Designing an antibody against ribosomal protein uL22

The antibody covers a patch of large ribosomal subunit protein uL22 formed by two helical stretches and an adjoining loop, where small and hydrophobic side chains lie among polar and charged ones. Every structure here is a prediction, and each verdict on binding is calculated from those structures, not measured.

The target sequence is: MQVKAEARYIRVSPQKARLVVDLIRGQQAGKALTTLRTTNKRIAPTVEKVLQSAIANATNRNENVDVDQLFVTEAYVNEGPRMKRVRPAPMGRAYRYQRRLAHIVIKVTEKEA

The starting antibody Fv is: VH: QVQLVQSGAEVKKPGSSVKVSCKASGGSIIVHAYSWVRQAPGQGLEWMGWINLLYRKTNYAQKFQGRVIITADESSNTAYMELNSLKSEDTAVYYCAKHQKGSSSSGGYYYSSGLDIWGQGTMVTVSS VL: DIVLTQTPLSLPVSLGDQASISCRSSQSLLDKNGNNMLHWYLQKPGQSPKLLIYKASNRYSGVPDRFSGSGSGTDFTLKISRVEAEDLGVYFCSQNVRKSRYTFGAGTKLELK

A model of the two together, with the target as the first chain:
Amino acid sequence: MQVKAEARYIRVSPQKARLVVDLIRGQQAGKALTTLRTTNKRIAPTVEKVLQSAIANATNRNENVDVDQLFVTEAYVNEGPRMKRVRPAPMGRAYRYQRRLAHIVIKVTEKEA
Amino acid sequence: QVQLVQSGAEVKKPGSSVKVSCKASGGSIIVHAYSWVRQAPGQGLEWMGWINLLYRKTNYAQKFQGRVIITADESSNTAYMELNSLKSEDTAVYYCAKHQKGSSSSGGYYYSSGLDIWGQGTMVTVSS
Amino acid sequence: DIVLTQTPLSLPVSLGDQASISCRSSQSLLDKNGNNMLHWYLQKPGQSPKLLIYKASNRYSGVPDRFSGSGSGTDFTLKISRVEAEDLGVYFCSQNVRKSRYTFGAGTKLELK
Repeated sequence: MQVKAEARYIRVSPQKARLVVDLIRGQQAGKALTTLRTTNKRIAPTVEKVLQSAIANATNRNENVDVDQLFVTEAYVNEGPRMKRVRPAPMGRAYRYQRRLAHIVIKVTEKEA
Repeated sequence: QVQLVQSGAEVKKPGSSVKVSCKASGGSIIVHAYSWVRQAPGQGLEWMGWINLLYRKTNYAQKFQGRVIITADESSNTAYMELNSLKSEDTAVYYCAKHQKGSSSSGGYYYSSGLDIWGQGTMVTVSS
Repeated sequence: DIVLTQTPLSLPVSLGDQASISCRSSQSLLDKNGNNMLHWYLQKPGQSPKLLIYKASNRYSGVPDRFSGSGSGTDFTLKISRVEAEDLGVYFCSQNVRKSRYTFGAGTKLELK
């Protein structure tokens, strides 16, 4: 059984999010939570919330699931839309910039050890 | 399967504090919830509180609110219960017990049913 | 606090007898999803309690089928179809219907005549 959780439209560059998400790929769910809680990166709490949701989704779908045998079998970041923004500049001018968004996906699977 | 091993028996003086440990093996403490339950000699079971590390929540029985502190250390895979301002009435066996995961039953942040795995108990004796 | 009243407090039996233990709650134990949040434990002399029945009628793993639970709302019953020596001890009912704030019945001692 594989169960997914996703956070969409997160205000982080996909590249920065991937650095954190890659840390937990393949880990047991409990170990992955510990990894995220000890990672000093701005996006780590958001990734933790996605993992918490994936674990909750697994237990809601099957109350007999062994949470200690849940593993992060897929973890990835998709690029979201880019948001066009305008910032004031000197001399009464404005310049445009883009704010990148990301979609964080975590899938957990119950495995027999 | 999760197994719970508690610290050894303690003898305490009135007014002091006790901190009982509960070490988990065969599973990670961070993905489970644990209750502390006590039993005075020859008497029934009395729930003290729970900790849920997955959601970083605690909940205490009203009788113990302000005297009990339930914590955990993820690195040692150990839960703790500290009871302050001890009285002779606090003489009891103290158990830690793991919450069973189940279908939705309580609050929006944790599913729980019975207490399925219990530690061996820790006798705490409060006397002069 | 939700009060659980067990009857009888002492139940003398002969081996092979049927046994029936009652637990009455001061408030309904039905949760928002229709589950009866009433559980049964056996504590043998000198041992920790062991879970027998959860959510009124579900046998925990490894519990013999001679144990059955029934009831709904406020009135619950544990039945043992054929008492064995290993079944002797104190039986507790317990509830956690609201925020897993557990309470316990006073216990029923199952003992030989």

Antibody residues carry H: for the heavy chain or L: for the light chain and are numbered sequentially along each chain. Target residues have no prefix. Each design is built on, and compared with, the best so far, called the working design.

What happens with H:S28I in CDR-H1 plus H:L53Y and H:Y55V in CDR-H2? Computed binding goes down. Originally, the backbones of H:S28 and H:L53 hydrogen-bond to D68 and R37 respectively, while H:Y55 grazes Q52 and A56. The variant cannot be placed reliably on the target, so its contacts are unknown and no single replacement can be blamed.

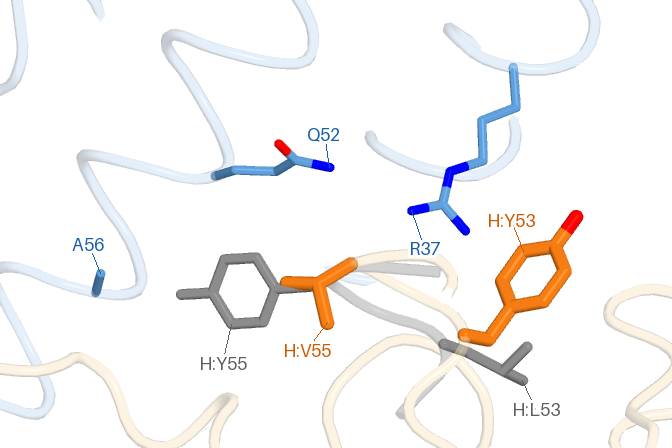
H:Y55V and H:L53Y are laid onto the earlier pose near R37, Q52 and A56, with old side chains gray, new ones orange and target residues blue. The close-ups each come from a single predicted structure, whose polar contacts are dashed; the text goes by what most predictions agree on, which may be fewer bonds.

How does the starting design respond to H:G27K and H:L54D? It is predicted to bind worse. H:G27 only brushes D68, but H:L54 rests against I55 and makes backbone hydrogen bonds to R37 and Q52. Aspartate may be a poor partner for hydrophobic I55, though with paired replacements and no trustworthy pose this remains a guess.

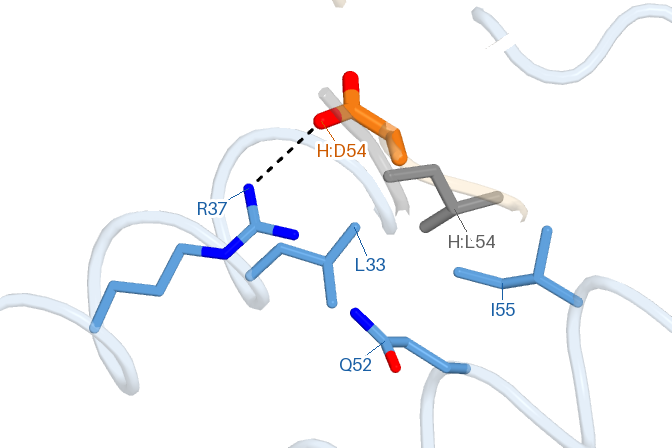
H:L54D is shown with L33, R37, Q52 and I55.

What does H:I30V do by itself? It is predicted to be neutral and is not kept. Isoleucine touches G30, L33 and R37, whereas the shorter valine reaches only G30. Elsewhere, H:Y55 settles against Q52, H:K101 meets V65 and framework H:E74 hydrogen-bonds to T34, while H:S103 loses its hydrogen bonds to E63. The gains and losses may roughly cancel.

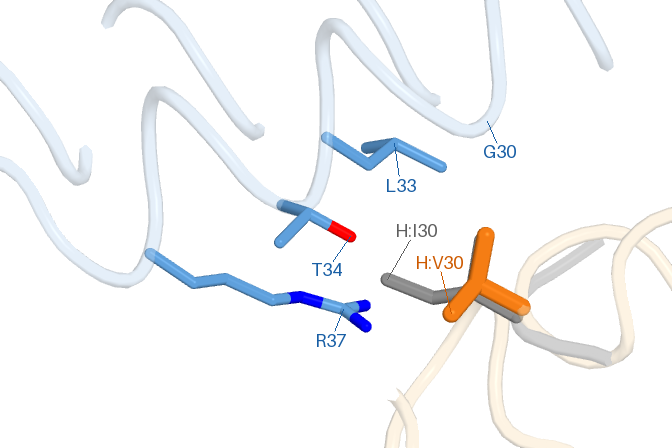
H:I30V is shown with G30, L33, T34 and R37.

What comes of H:G26R in CDR-H1 with H:S104Y and H:G107D in CDR-H3? The modelled interface improves greatly, and all three enter the working design. H:S104 had no lasting contact, but tyrosine lies against A56 and hydrogen-bonds to N60 through its backbone. Neither H:R26 nor H:D107 engages the target consistently. Nearby, H:K101 moves from V67 to N64, and H:S103 gives up its hydrogen bonds to E63. A ring covering the small A56 is a plausible source of the gain, although it is not tested alone.

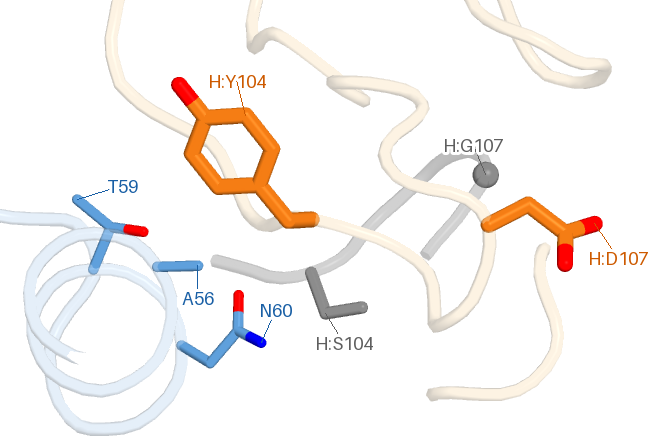
H:S104Y and H:G107D appear with A56, T59 and N60, with the old binder laid onto the new pose.

Where do H:R56A and the CDR-L2 replacement L:K55I lead? This design is expected to be a much weaker binder. H:R56 lay against the like-charged R37 but also formed a salt bridge with E48, and L:K55 formed one with E63. Alanine and isoleucine cannot pair with those acids, which may outweigh any relief of repulsion. No dependable pose is available to check this.

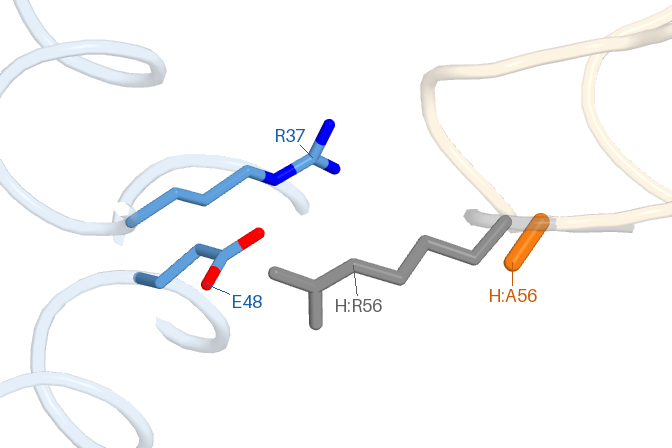
H:R56A is shown with R37 and E48.

How does H:S103K fare? Computed binding goes up, and the lysine stays. Serine and lysine both rest against N60, so the contacts do not explain the gain. A positive charge near the acidic E63 might help, but no new salt bridge appears.

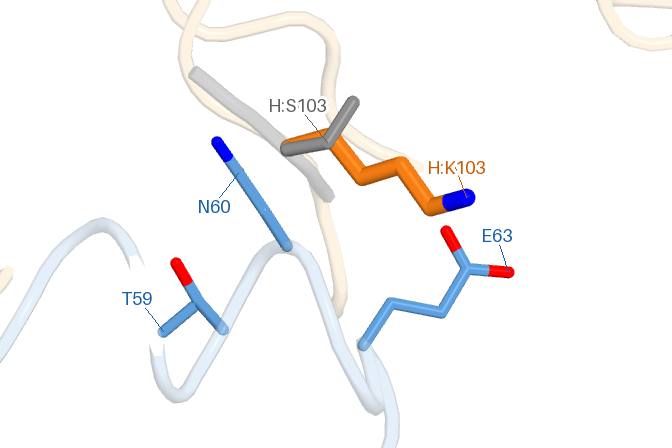
H:S103K is shown with T59, N60 and E63.

What is the effect of H:V31F with H:Y104H? The pair is predicted to be strongly deleterious. Valine touched V67, and phenylalanine adds A29, G30 and I55. Histidine keeps the tyrosine's contacts with A56 and N60, and H:K103 gains a hydrogen bond to the N60 backbone. However, H:H32 loses its hold on D68, and the salt bridge from L:K55 to E63 breaks. The bulky phenylalanine may shift the antibody, so that extra packing costs polar contacts elsewhere.

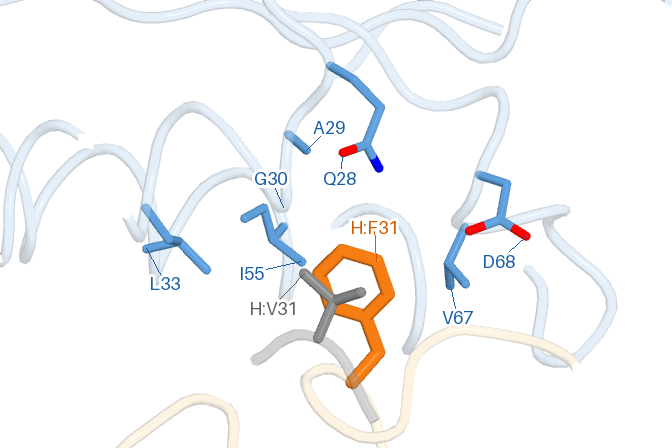
H:V31F is shown with A29, G30, L33, I55, V67 and D68.

What if H:I30V is combined with H:Y55F? The antibody is predicted to bind better, and both replacements are carried forward. Valine keeps G30 and L33 but no longer reaches R37. Phenylalanine sits against Q52 and A56 just as tyrosine did, so shedding the hydroxyl may spare the cost of burying a polar group. The earlier neutral result for H:I30V points toward H:Y55F, but that comparison used a different background.

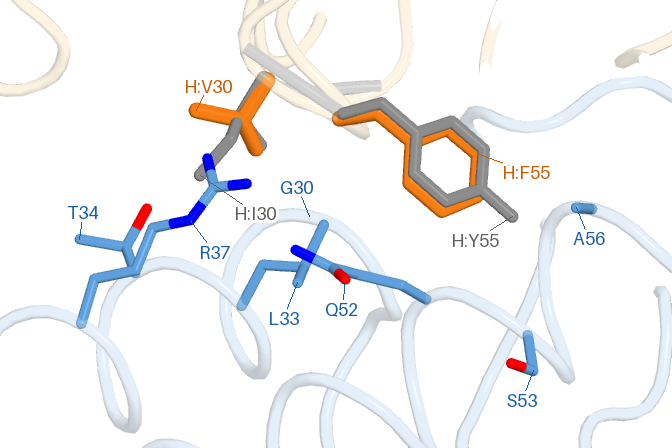
H:I30V and H:Y55F are shown with G30, L33, R37, Q52 and A56.

What do H:Q100R and H:K101P do in CDR-H3? The modelled interface improves, and both join the working design. Glutamine had no stable contact, while arginine forms a salt bridge with E63 and hydrogen-bonds to the E63 backbone and to N64. Proline trades the lysine's hydrogen bond to N64 for a snug position against T59, E63, V65 and V67. Hydrogen bonds also appear from the H:G102 backbone to T59, from L:Y54 to N64, and from H:K103 to the N60 backbone, replacing its packing there. Charge pairing and a rigid, nonpolar ring may both contribute.

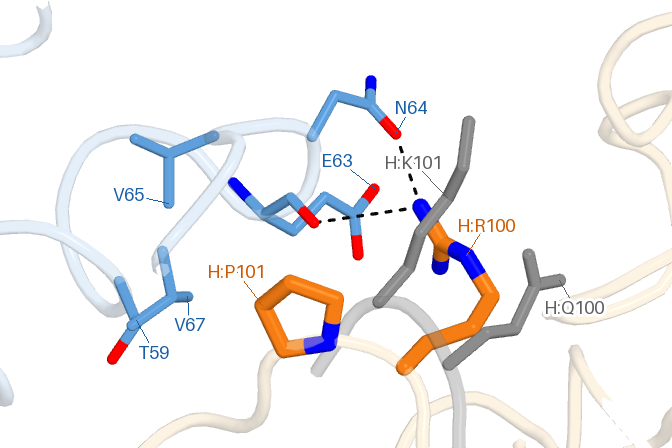
H:K101P and H:Q100R are shown with T59, E63, N64, V65 and V67.

How do H:H32Y, H:L54S and the framework replacement L:Y54T turn out? Computed binding drops sharply. H:H32 touched V67 and hydrogen-bonded to D68, H:L54 lay against Q52 and I55, and L:Y54 hydrogen-bonded to N64. The variant's placement is too uncertain to show which contacts survive. Serine, like aspartate earlier, removes hydrophobic cover from I55, but again other replacements come with it.

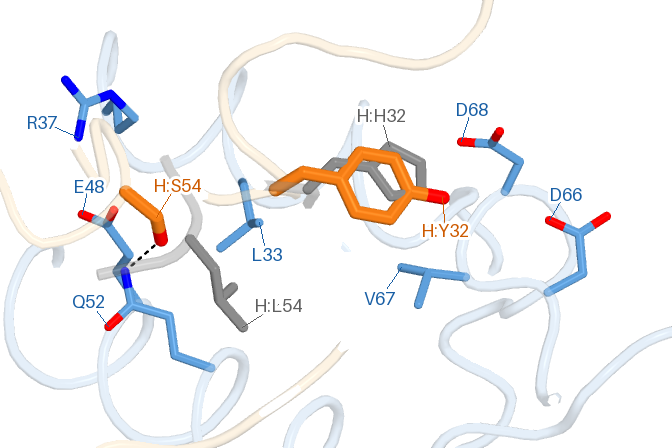
H:L54S and H:H32Y are shown with R37, Q52, V67 and D68.

What follows from H:R100Y with L:Y54W? A weaker binder is expected. H:Y100 still hydrogen-bonds to N64 but loses the arginine's salt bridge and hydrogen bond with E63. L:W54 leans on E63 in place of bonding to N64. H:K103 gains packing against N60 and E63, while H:P101 loses touch with E63. Packing around this acid seems a poor substitute for pairing with its charge.

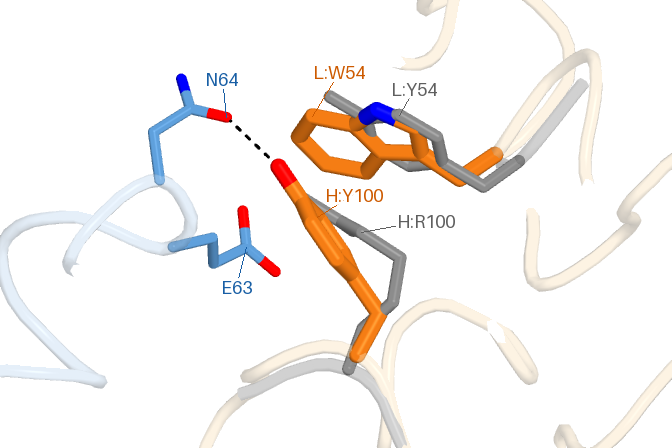
H:R100Y and L:Y54W are shown with E63 and N64.

What about H:S28G, H:R100Q and H:G102D together? The modelled interface deteriorates severely. H:G28 preserves the backbone hydrogen bond to D68, but H:Q100 loses the arginine's grip on E63 and N64. H:D102 forfeits the glycine's hydrogen bond to T59 and brings a negative charge close to E63. H:P101 also slips off E63 and V67, and L:Y54 releases N64. Exchanging attraction for repulsion beside E63 is a likely cause.

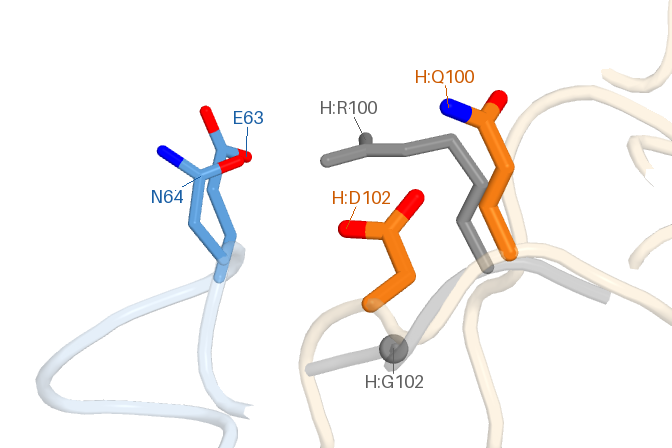
H:G102D and H:R100Q are shown with E63 and N64.

How does the working design take H:F55W and H:R100H? It is predicted to bind far worse. Tryptophan keeps the phenylalanine's contact with Q52 but misses A56, perhaps because the larger ring fits less well. Histidine, mostly uncharged at neutral pH, retains the hydrogen bond to N64 but none of the arginine's bonds to E63. H:K103 reverts from hydrogen bonding to packing against N60. Either replacement could account for the decline.

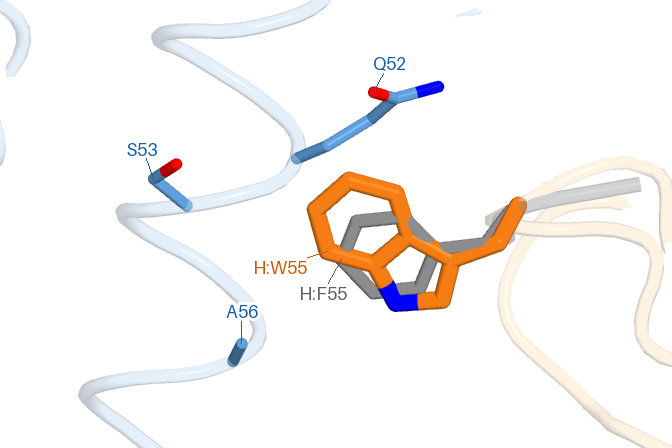
H:F55W is shown with Q52, S53 and A56.

What results from H:L54F and H:P101H? The combination is predicted to be highly deleterious. Phenylalanine keeps the leucine's contacts and adds L33, but neighbouring H:F55 comes away from Q52 and A56. Histidine keeps the proline's contacts with T59 and V67 but loses E63 and V65, and H:G102 no longer bonds to T59. Each larger side chain may unsettle its neighbour.

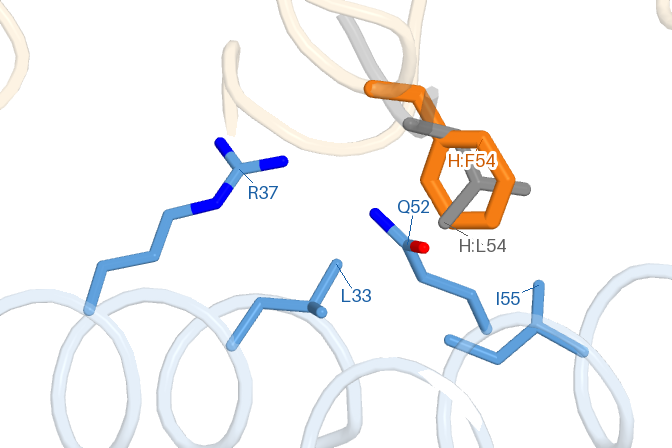
H:L54F is shown with L33, R37, Q52 and I55.

The best design overall carries H:G26R, H:I30V, H:Y55F, H:Q100R, H:K101P, H:S103K, H:S104Y and H:G107D. It is predicted to bind far better than the start, with a confidently modelled interface.

Its sequence is: VH: QVQLVQSGAEVKKPGSSVKVSCKASRGSIVVHAYSWVRQAPGQGLEWMGWINLLFRKTNYAQKFQGRVIITADESSNTAYMELNSLKSEDTAVYYCAKHRPGKYSSDGYYYSSGLDIWGQGTMVTVSS VL: DIVLTQTPLSLPVSLGDQASISCRSSQSLLDKNGNNMLHWYLQKPGQSPKLLIYKASNRYSGVPDRFSGSGSGTDFTLKISRVEAEDLGVYFCSQNVRKSRYTFGAGTKLELK

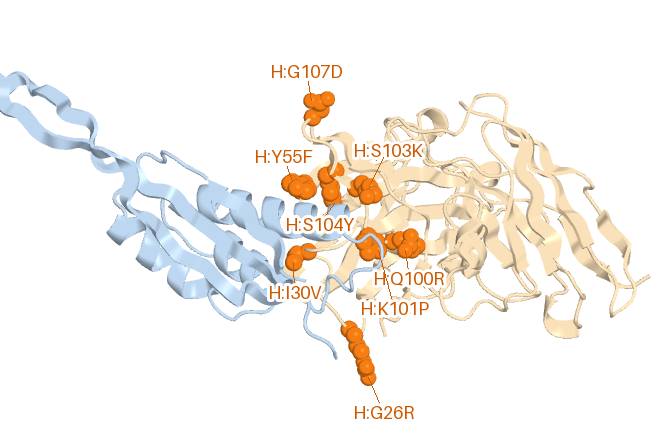
The final complex shows the target in pale blue, the antibody in pale orange and side chains that differ from the start as orange spheres.

Along the target's helices, the predictions favor hydrophobic side chains of fitting size: H:V30 against G30 and L33, H:L54 against Q52 and I55, and the rings of H:F55 and H:Y104 over A56. R37 is held by backbone hydrogen bonds from CDR-H2 and a salt bridge with H:E74.

Around the target's loop, they favor positive charge, with H:R100 and L:K55 pairing with E63 and lysine at H:103 beside N60. A compact H:P101 sits against T59, V65 and V67, H:G102 bonds to T59, and H:V31 also covers V67. N64 takes hydrogen bonds from H:R100 and L:Y54, and D68 from H:H32 and the H:S28 backbone.

The predictions argue against removing positive charge or adding an acid near E63, putting a small polar residue at H:54, or using bulkier rings at H:31, H:54, H:55 or H:101. These cautions come from combined replacements, so they apply more firmly to the combinations than to any single position.